# Mutating a helical minibinder against a HicB-like antitoxin

The starting design was an 87-residue minibinder that laid two helices against its target, a HicB-like antitoxin domain-containing protein from the Terrabacteria group. All structures and binding outcomes described here came from computation, not from experiment.

Target sequence: MMKWRVVLEADAETGDWSVWCPELPGCVSAGETEEEALENIREAIALYLEPDPIELKSGAILREVSVG

Starting binder sequence: NNEEEEILEKEIKILEKMKREVFKAAQKTTKKYKKEIRKLKDDPDSSPEELREKRRAFRESPSFFNPILFILLMLLQFVRSLLARVQ

Here is the predicted structure of the unmutated complex.
């Protein structure tokens, strides 16, 4: 299971939470509670990373690599 | 002095509100695309190309939000530094 680091910021005046994933630029979200903001950024990250099908032309091969 | 400090504090509050609105808009955009992608996945008449295009549109949505956030964060840093010098 891959984990992603997120940063949260609460606004004391409104009670709203902002959240973003620094390693995925532009992947940001919000919520009315910390838990809601976490769930919303989780959804954004998952949607951002969802793979598209790959169609291979004749002679092409598909391989997977692990990084780290 | 007190007047300048009050003006800068008011500007910070306005900029912080604008930043929050961008984060809320991005969350709503995620919800919109999640629903549209789910609908395409559940629709037997939809094409794989429609699904790919919708996912691509979502992944490209940061090119709209990032410049706005960059400008707002730069302005906040600048105004906050001015306030610190007045205080």
């Amino acid at each position: 299971m891959m984990k992603w680091r997120v940063v949260l910021e609460a606004d004391a005046e409104t009670g709203d939470w902002s959240v973003w994933c620094p390693e995925l630029p532009g992947c940001v979200s919000a919520g009315e509670t910390e838990e809601e903001a976490l769930e919303n950024i989780r959804e954004a990250i998952a949607l951002y990373l969802e793979p598209d099908p790959i169609e291979l032309k004749s002679g092409a091969i598909l391989r997977e690599v692990s990084v780290g | 002095n007190n007047e300048e400090e009050e003006i800068l504090e008011k500007e910070i509050k306005i900029l912080e509100k604008m930043k929050r609105e961008v984060f809320k808009a991005a969350q709503k955009t995620t919800k919109k695309y999640k629903k549209e992608i789910r609908k395409l996945k559940d629709d037997p008449d939809s094409s794989p190309e429609e699904l790919r295009e919708k996912r691509r549109a979502f992944r490209e949505s940061p090119s709209f939000f990032n410049p706005i956030l960059f400008i707002l964060l730069m302005l906040l840093q600048f105004v906050r530094s001015l306030l610190a010098r007045v205080q």

In binder helix 1, Phe23 rested on a strand surface formed by target Ser18, Val19, Trp20, Val28 and Ser29. Nearby, binder Lys19, Arg20 and Lys24 formed salt bridges with target Glu9, Asp11 and Asp16, respectively. Farther along, binder Lys31 and Lys34 paired with Glu43 on the target's helix.

Binder helix 2 placed Phe58 against target Leu47 and Tyr48, while its Arg52, Arg55 and Arg59 met the acidic target loop carrying Glu50 and Asp52. Each variant was compared with the baseline, meaning the best design up to that point.

## F58Y

Adding a hydroxyl through F58Y was predicted to stabilize the complex, and this variant became the baseline. The helix 2 ring still lay against target Leu47 and Tyr48, while binder Lys13 gained a salt bridge to target Glu13. Tyrosine preserves aromatic packing and adds a polar tip, although the unchanged local contacts left the cause of the gain unclear.

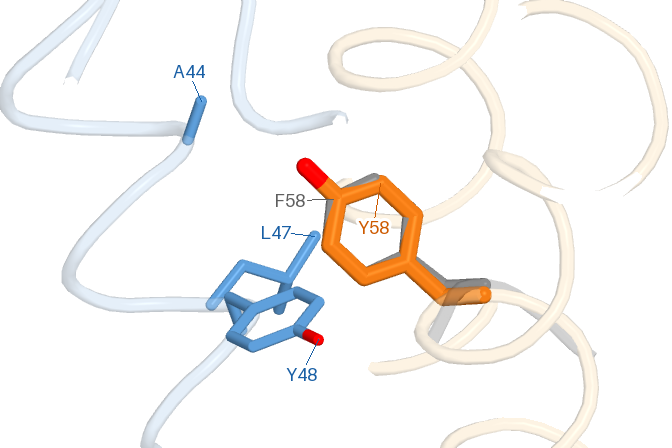
F58Y beside target Ala44, Leu47 and Tyr48, with the old side chain gray, the new one orange and target residues blue. Dashes in these pictures mark polar contacts in a single prediction; the text counts only contacts that most of the models share.

## R55H

R55H, in helix 2, was predicted to destabilize the complex and was dropped. Arginine had formed salt bridges with target Glu50 and Asp52. Histidine still touched Glu50 and hydrogen-bonded to Asp52, but this shorter, mostly neutral side chain apparently offered too little in exchange.

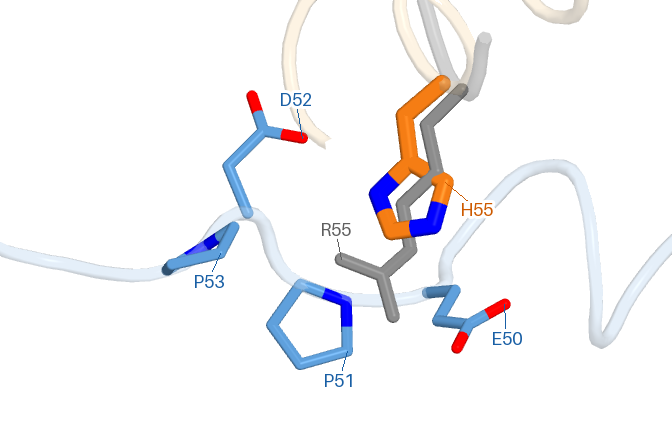
R55H beside the target loop from Glu50 to Pro53.

## R20K+K41P

A large destabilization was predicted for R20K+K41P. Binder Arg20 and Lys41 had paired with target Asp11 and Glu50, and the variant could not be placed reliably on the target. Proline removes a charge and can disrupt a helix, while lysine has less reach than arginine, so either mutation could have contributed.

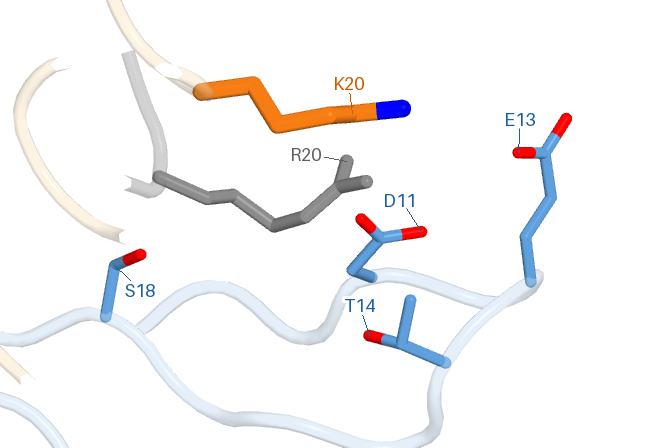
R20K near target Asp11, Glu13, Thr14 and Ser18.

## K34Q

The helix 1 mutation K34Q was predicted to destabilize the complex strongly. Glutamine stayed against target Glu43 but could not keep the salt bridge. Despite some new contacts elsewhere, binder Tyr58 and Arg59 lost their packing with target Tyr48, and binder Pro62 left target Gly26. The charge pair may therefore have helped to seat both helices.

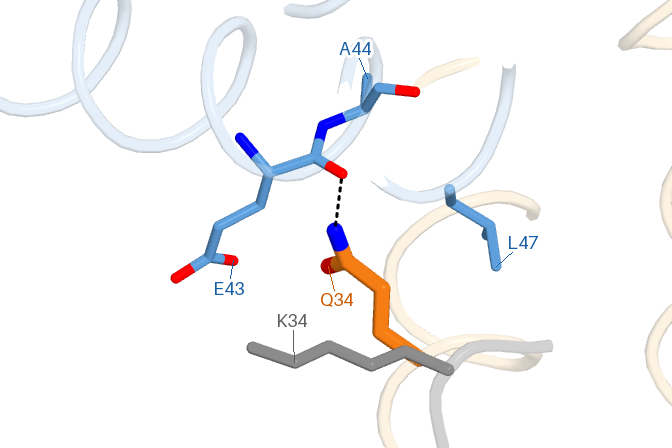
K34Q next to target Glu43, Ala44 and Leu47.

## F23L+P62H

Together, F23L+P62H were predicted to destabilize the complex severely. Binder Phe23 had covered the target's strand surface, and binder Pro62 had touched target Gly26. With both replaced, no dependable bound arrangement emerged, and this variant alone could not separate their effects.

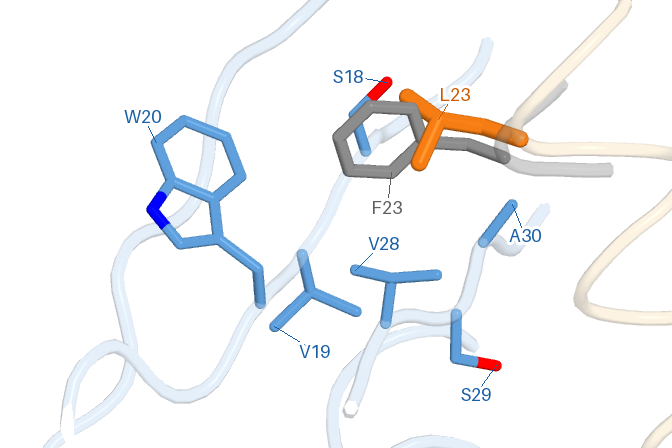
F23L over target Ser18 to Trp20 and Val28 to Ala30.

## E11I

E11I left the predicted stability about the same and was not kept. Neither glutamate nor isoleucine at this helix 1 position made a lasting contact with the target, which probably explained the tolerance. Binder Lys34 gained packing against target Glu43, without evident benefit.

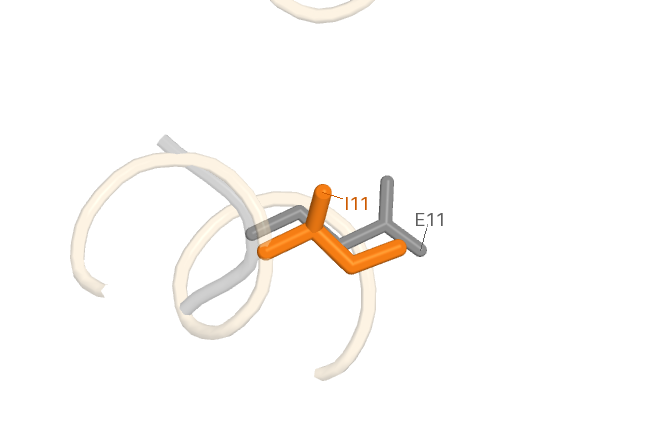
E11I on the binder, with no target residue near enough to be drawn.

## R55Y+P62N

The helix 2 pair R55Y+P62N was predicted neither to stabilize nor to destabilize the complex appreciably, so the baseline stood. Binder Tyr55 lay against target Glu50 without arginine's salt bridges, and binder Asn62 only grazed target Gly26 and Tyr48.

Elsewhere the binder gained packing at target Ala30 and Glu43 but lost some contacts with Leu47, Tyr48 and Glu50. These shifts may have cancelled out, and they suggested that binder position 55 could do without a positive charge.

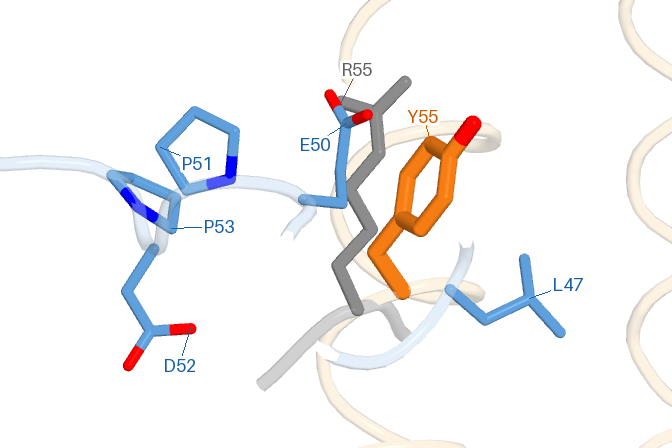
R55Y with target Leu47 and Glu50 to Pro53.

## K19M

For K19M, the prediction was a sharply destabilized complex. Methionine resembles lysine in size but is uncharged, so it could not preserve the salt bridge from helix 1 to target Glu9. The variant had no well-defined placement, suggesting that this charge pair was an important anchor.

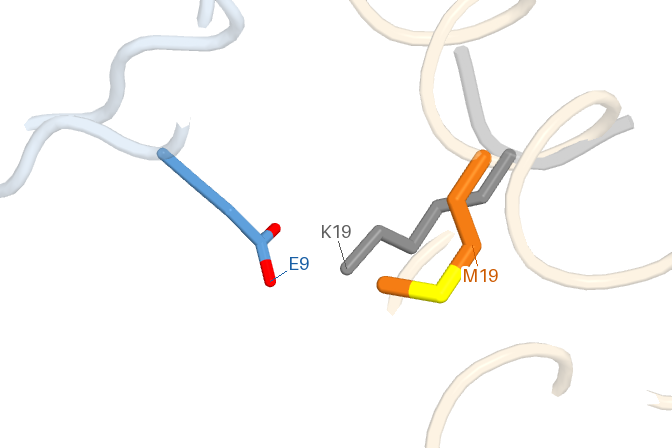
K19M near target Glu9, with the variant laid onto the baseline's pose.

## R55E

Reversing a charge with R55E was predicted to destabilize the complex greatly. The mutation put a carboxylate where arginine had paired with target Glu50 and Asp52, and the binder no longer settled into a reliable position. Repulsion from the acidic loop was a likely cause.

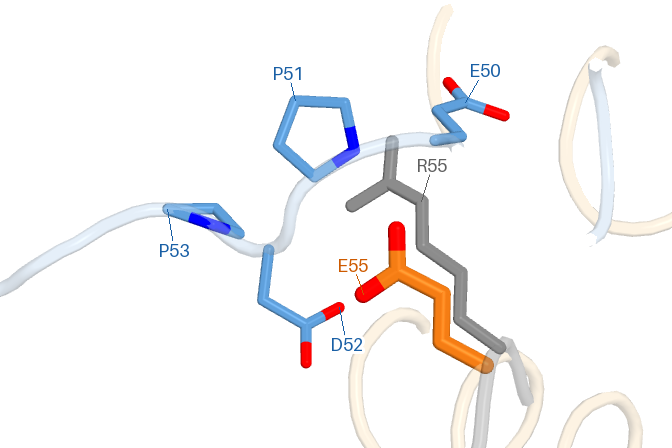
R55E superimposed on the baseline's pose, beside target Glu50 to Pro53.

## Y58W+N66Y

Y58W+N66Y enlarged two side chains in helix 2 and was predicted to destabilize the complex substantially. Binder Trp58 retained contact with target Leu47 and Tyr48, and binder Tyr66 pressed against target Pro25 and Gly26, which asparagine had only brushed. Binder Ile37, however, lost target Leu47. The added bulk may have disturbed the fit, but the contacts did not explain so large a loss.

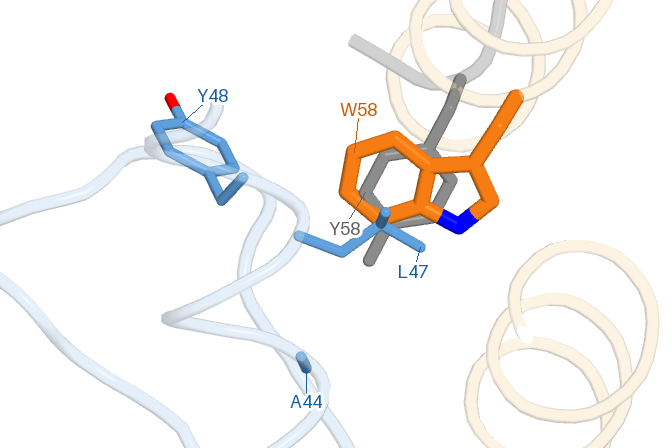
Y58W beside target Ala44, Leu47 and Tyr48.

## R20N+K41R

The complex was predicted to be destabilized by R20N+K41R. Binder Arg41 preserved the salt bridge to target Glu50, whereas binder Asn20 traded the bridge to target Asp11 for hydrogen bonds to Asp11 and Ser18. Helix 2 lost packing at target Tyr48 and Gly26, although its Arg80 gained a bridge to target Glu9. The change at binder position 20 was a plausible cause, but it was not tested alone.

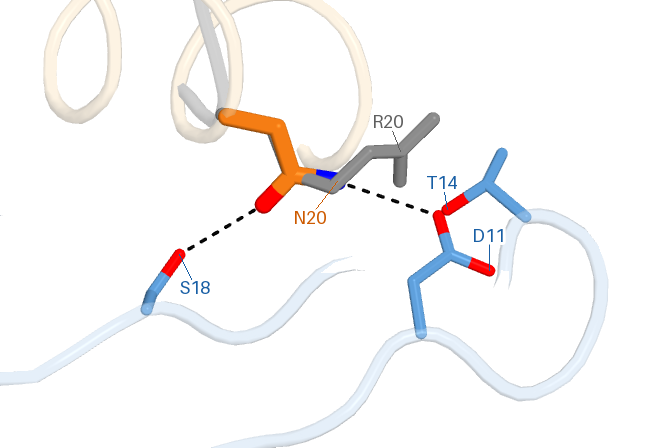
R20N near target Asp11, Thr14 and Ser18.

## Y33I+K34Y

The adjacent helix 1 mutations Y33I+K34Y were predicted to destabilize the complex heavily. Binder Tyr33 had made only glancing contact with target Leu47, while binder Lys34 had paired with target Glu43. No trustworthy bound structure remained to inspect, but the result agreed with K34Q, which had removed the same charge.

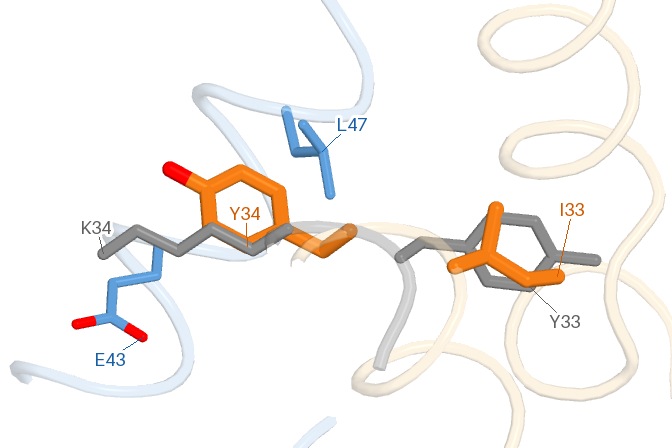
Y33I+K34Y overlaid on the baseline's pose, near target Glu43 and Leu47.

## F23L

On its own, F23L was predicted to destabilize the complex strongly. The binder again lacked a reliable placement, so P62H had not been needed for that effect. Leucine is hydrophobic, but it probably could not cover the target strands around Trp20 and Val28 as phenylalanine's broad, flat ring had.

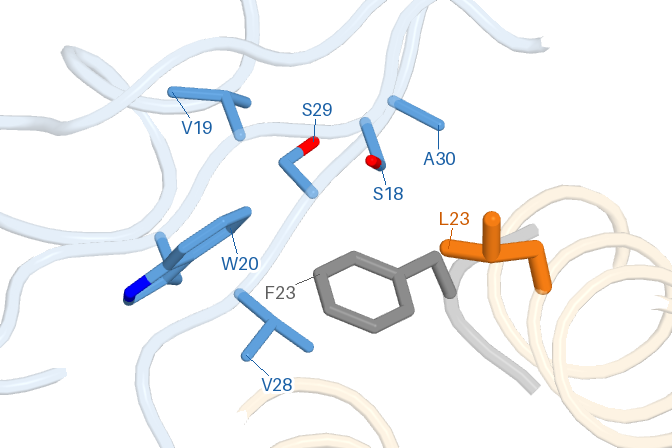
F23L against the target strands, including Ser18, Trp20, Val28 and Ser29.

## K19L+Y58W

Combining K19L+Y58W gave a large predicted destabilization. Leucine removed the charge facing target Glu9, tryptophan enlarged the ring facing target Leu47 and Tyr48, and the bound arrangement became uncertain. K19M suggested that losing the charge could suffice, so tryptophan's own effect remained unknown.

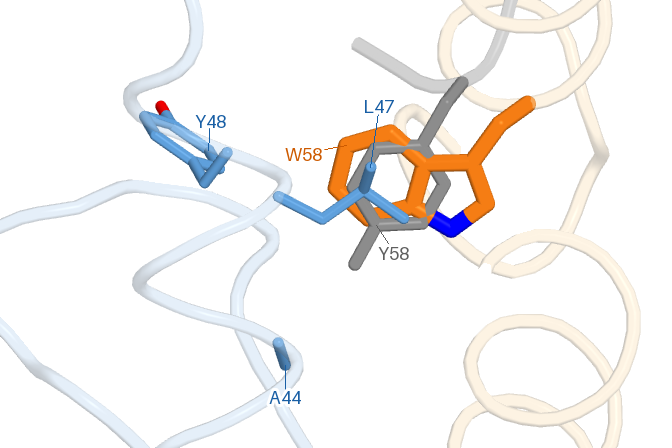
Y58W with target Ala44, Leu47 and Tyr48 around it.

## A26G+Q27H

A26G+Q27H was predicted to stabilize the complex, and both mutations joined F58Y in the baseline. Binder His27 kept glutamine's packing against target Ser29 and Asn40 and added a hydrogen bond to Ser29. Binder Gly26 gave up most of alanine's contact with target Val28.

Along helix 1, binder Thr30, Lys31 and Lys34 gained packing against target Glu43, while binder Phe23 lost target Ser29. The new hydrogen bond and a subtly reseated helix may have outweighed glycine's usual cost to helix stability, though neither mutation could be credited separately.

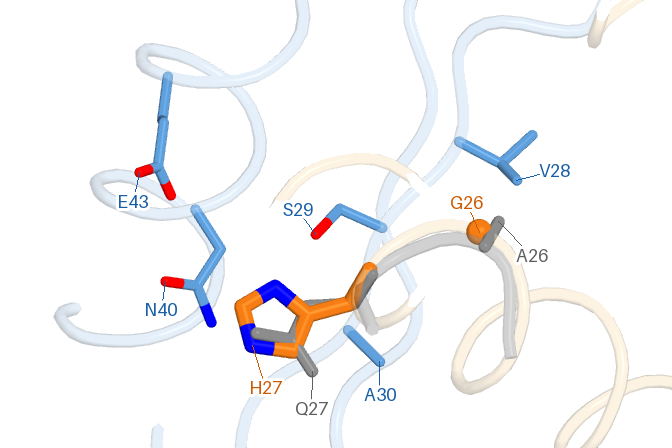
A26G+Q27H facing target Val28, Ser29, Ala30, Asn40 and Glu43.

## K19R+R55L

With K19R+R55L, the complex was predicted to be stabilized further, and this variant became the baseline. Binder Arg19 maintained the salt bridge to target Glu9. Binder Leu55 gave up the bridges to target Glu50 and Asp52 but still lay against Glu50, and binder Arg59 gained a hydrogen bond to the backbone of target Tyr48.

Leucine favors helices and can pack against the methylene groups of glutamate, which may have compensated for the lost charge. Alternatively, binder Arg19 may have supplied the whole gain.

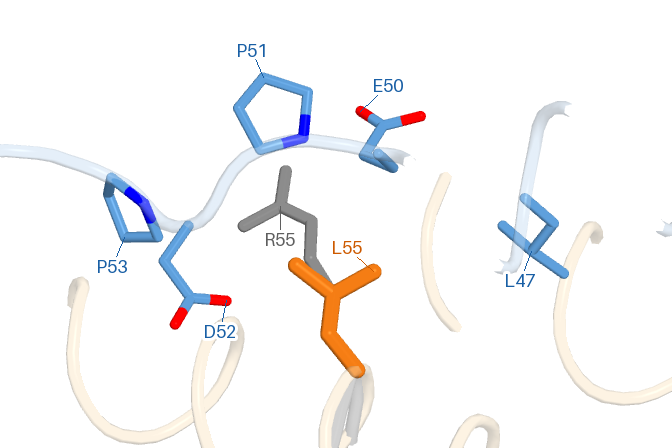
R55L beside target Leu47 and the loop from Glu50 to Pro53.

## P62Q+R80E

Predicted stability hardly moved with P62Q+R80E, and these helix 2 mutations were not adopted. Binder Pro62 had touched target Gly26 and Tyr48, whereas glutamine kept only Tyr48. Binder position 80 had no persistent target contact with either charge. Binder Arg59 lost packing with target Tyr48 and binder Lys24 gained packing with target Asp16, perhaps an even trade.

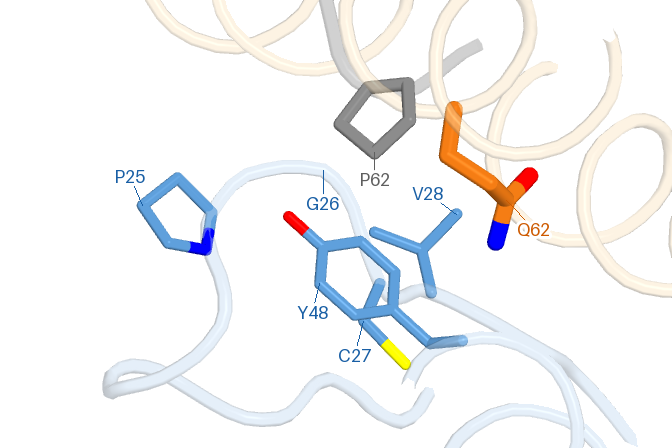
P62Q near target Pro25 to Val28 and Tyr48.

## The final design

The best design carried K19R+A26G+Q27H+R55L+F58Y and was predicted to form a far more stable complex than the starting design.

Final binder sequence: NNEEEEILEKEIKILEKMRREVFKAGHKTTKKYKKEIRKLKDDPDSSPEELREKLRAYRESPSFFNPILFILLMLLQFVRSLLARVQ

In its confidently modelled interface, binder Tyr58 hydrogen-bonded to the backbone of target Ala44, a possible reason for the benefit of F58Y. Binder Pro48, Leu51 and Arg52 also engaged the target loop around Pro53.

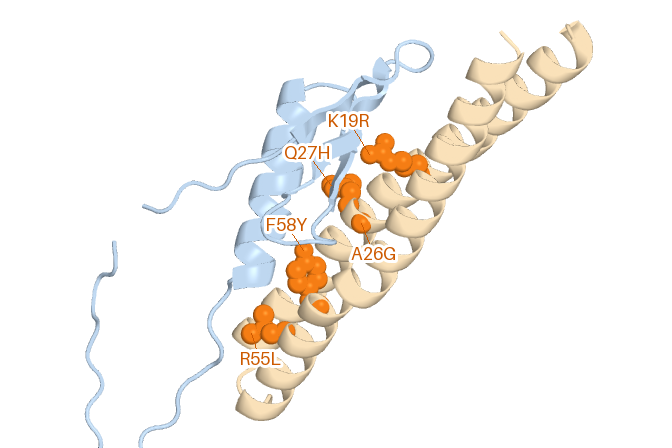
The whole final complex, with the target pale blue, the binder pale orange and side chains that differ from the start as orange spheres.

## What this target wants from a binder

The predictions favored aromatic anchors flanked by positive charges. On the binder, that meant phenylalanine at 23 over the target strands and tyrosine at 58 against target Leu47 and Tyr48. The best-supported charges were lysine or arginine at binder position 19 for target Glu9, and lysine at 34 for target Glu43. Binder Arg20, facing target Asp11, also appeared worth keeping.

Binder His27 was favored together with Gly26, and Leu55 together with Arg19, so not every salt bridge was essential. The predictions argued against neutralizing binder position 19 or 34, shrinking 23 to leucine, and placing histidine or especially glutamate at 55. Proline at 41 and tryptophan at 58 also warranted caution, although both were seen only alongside other mutations.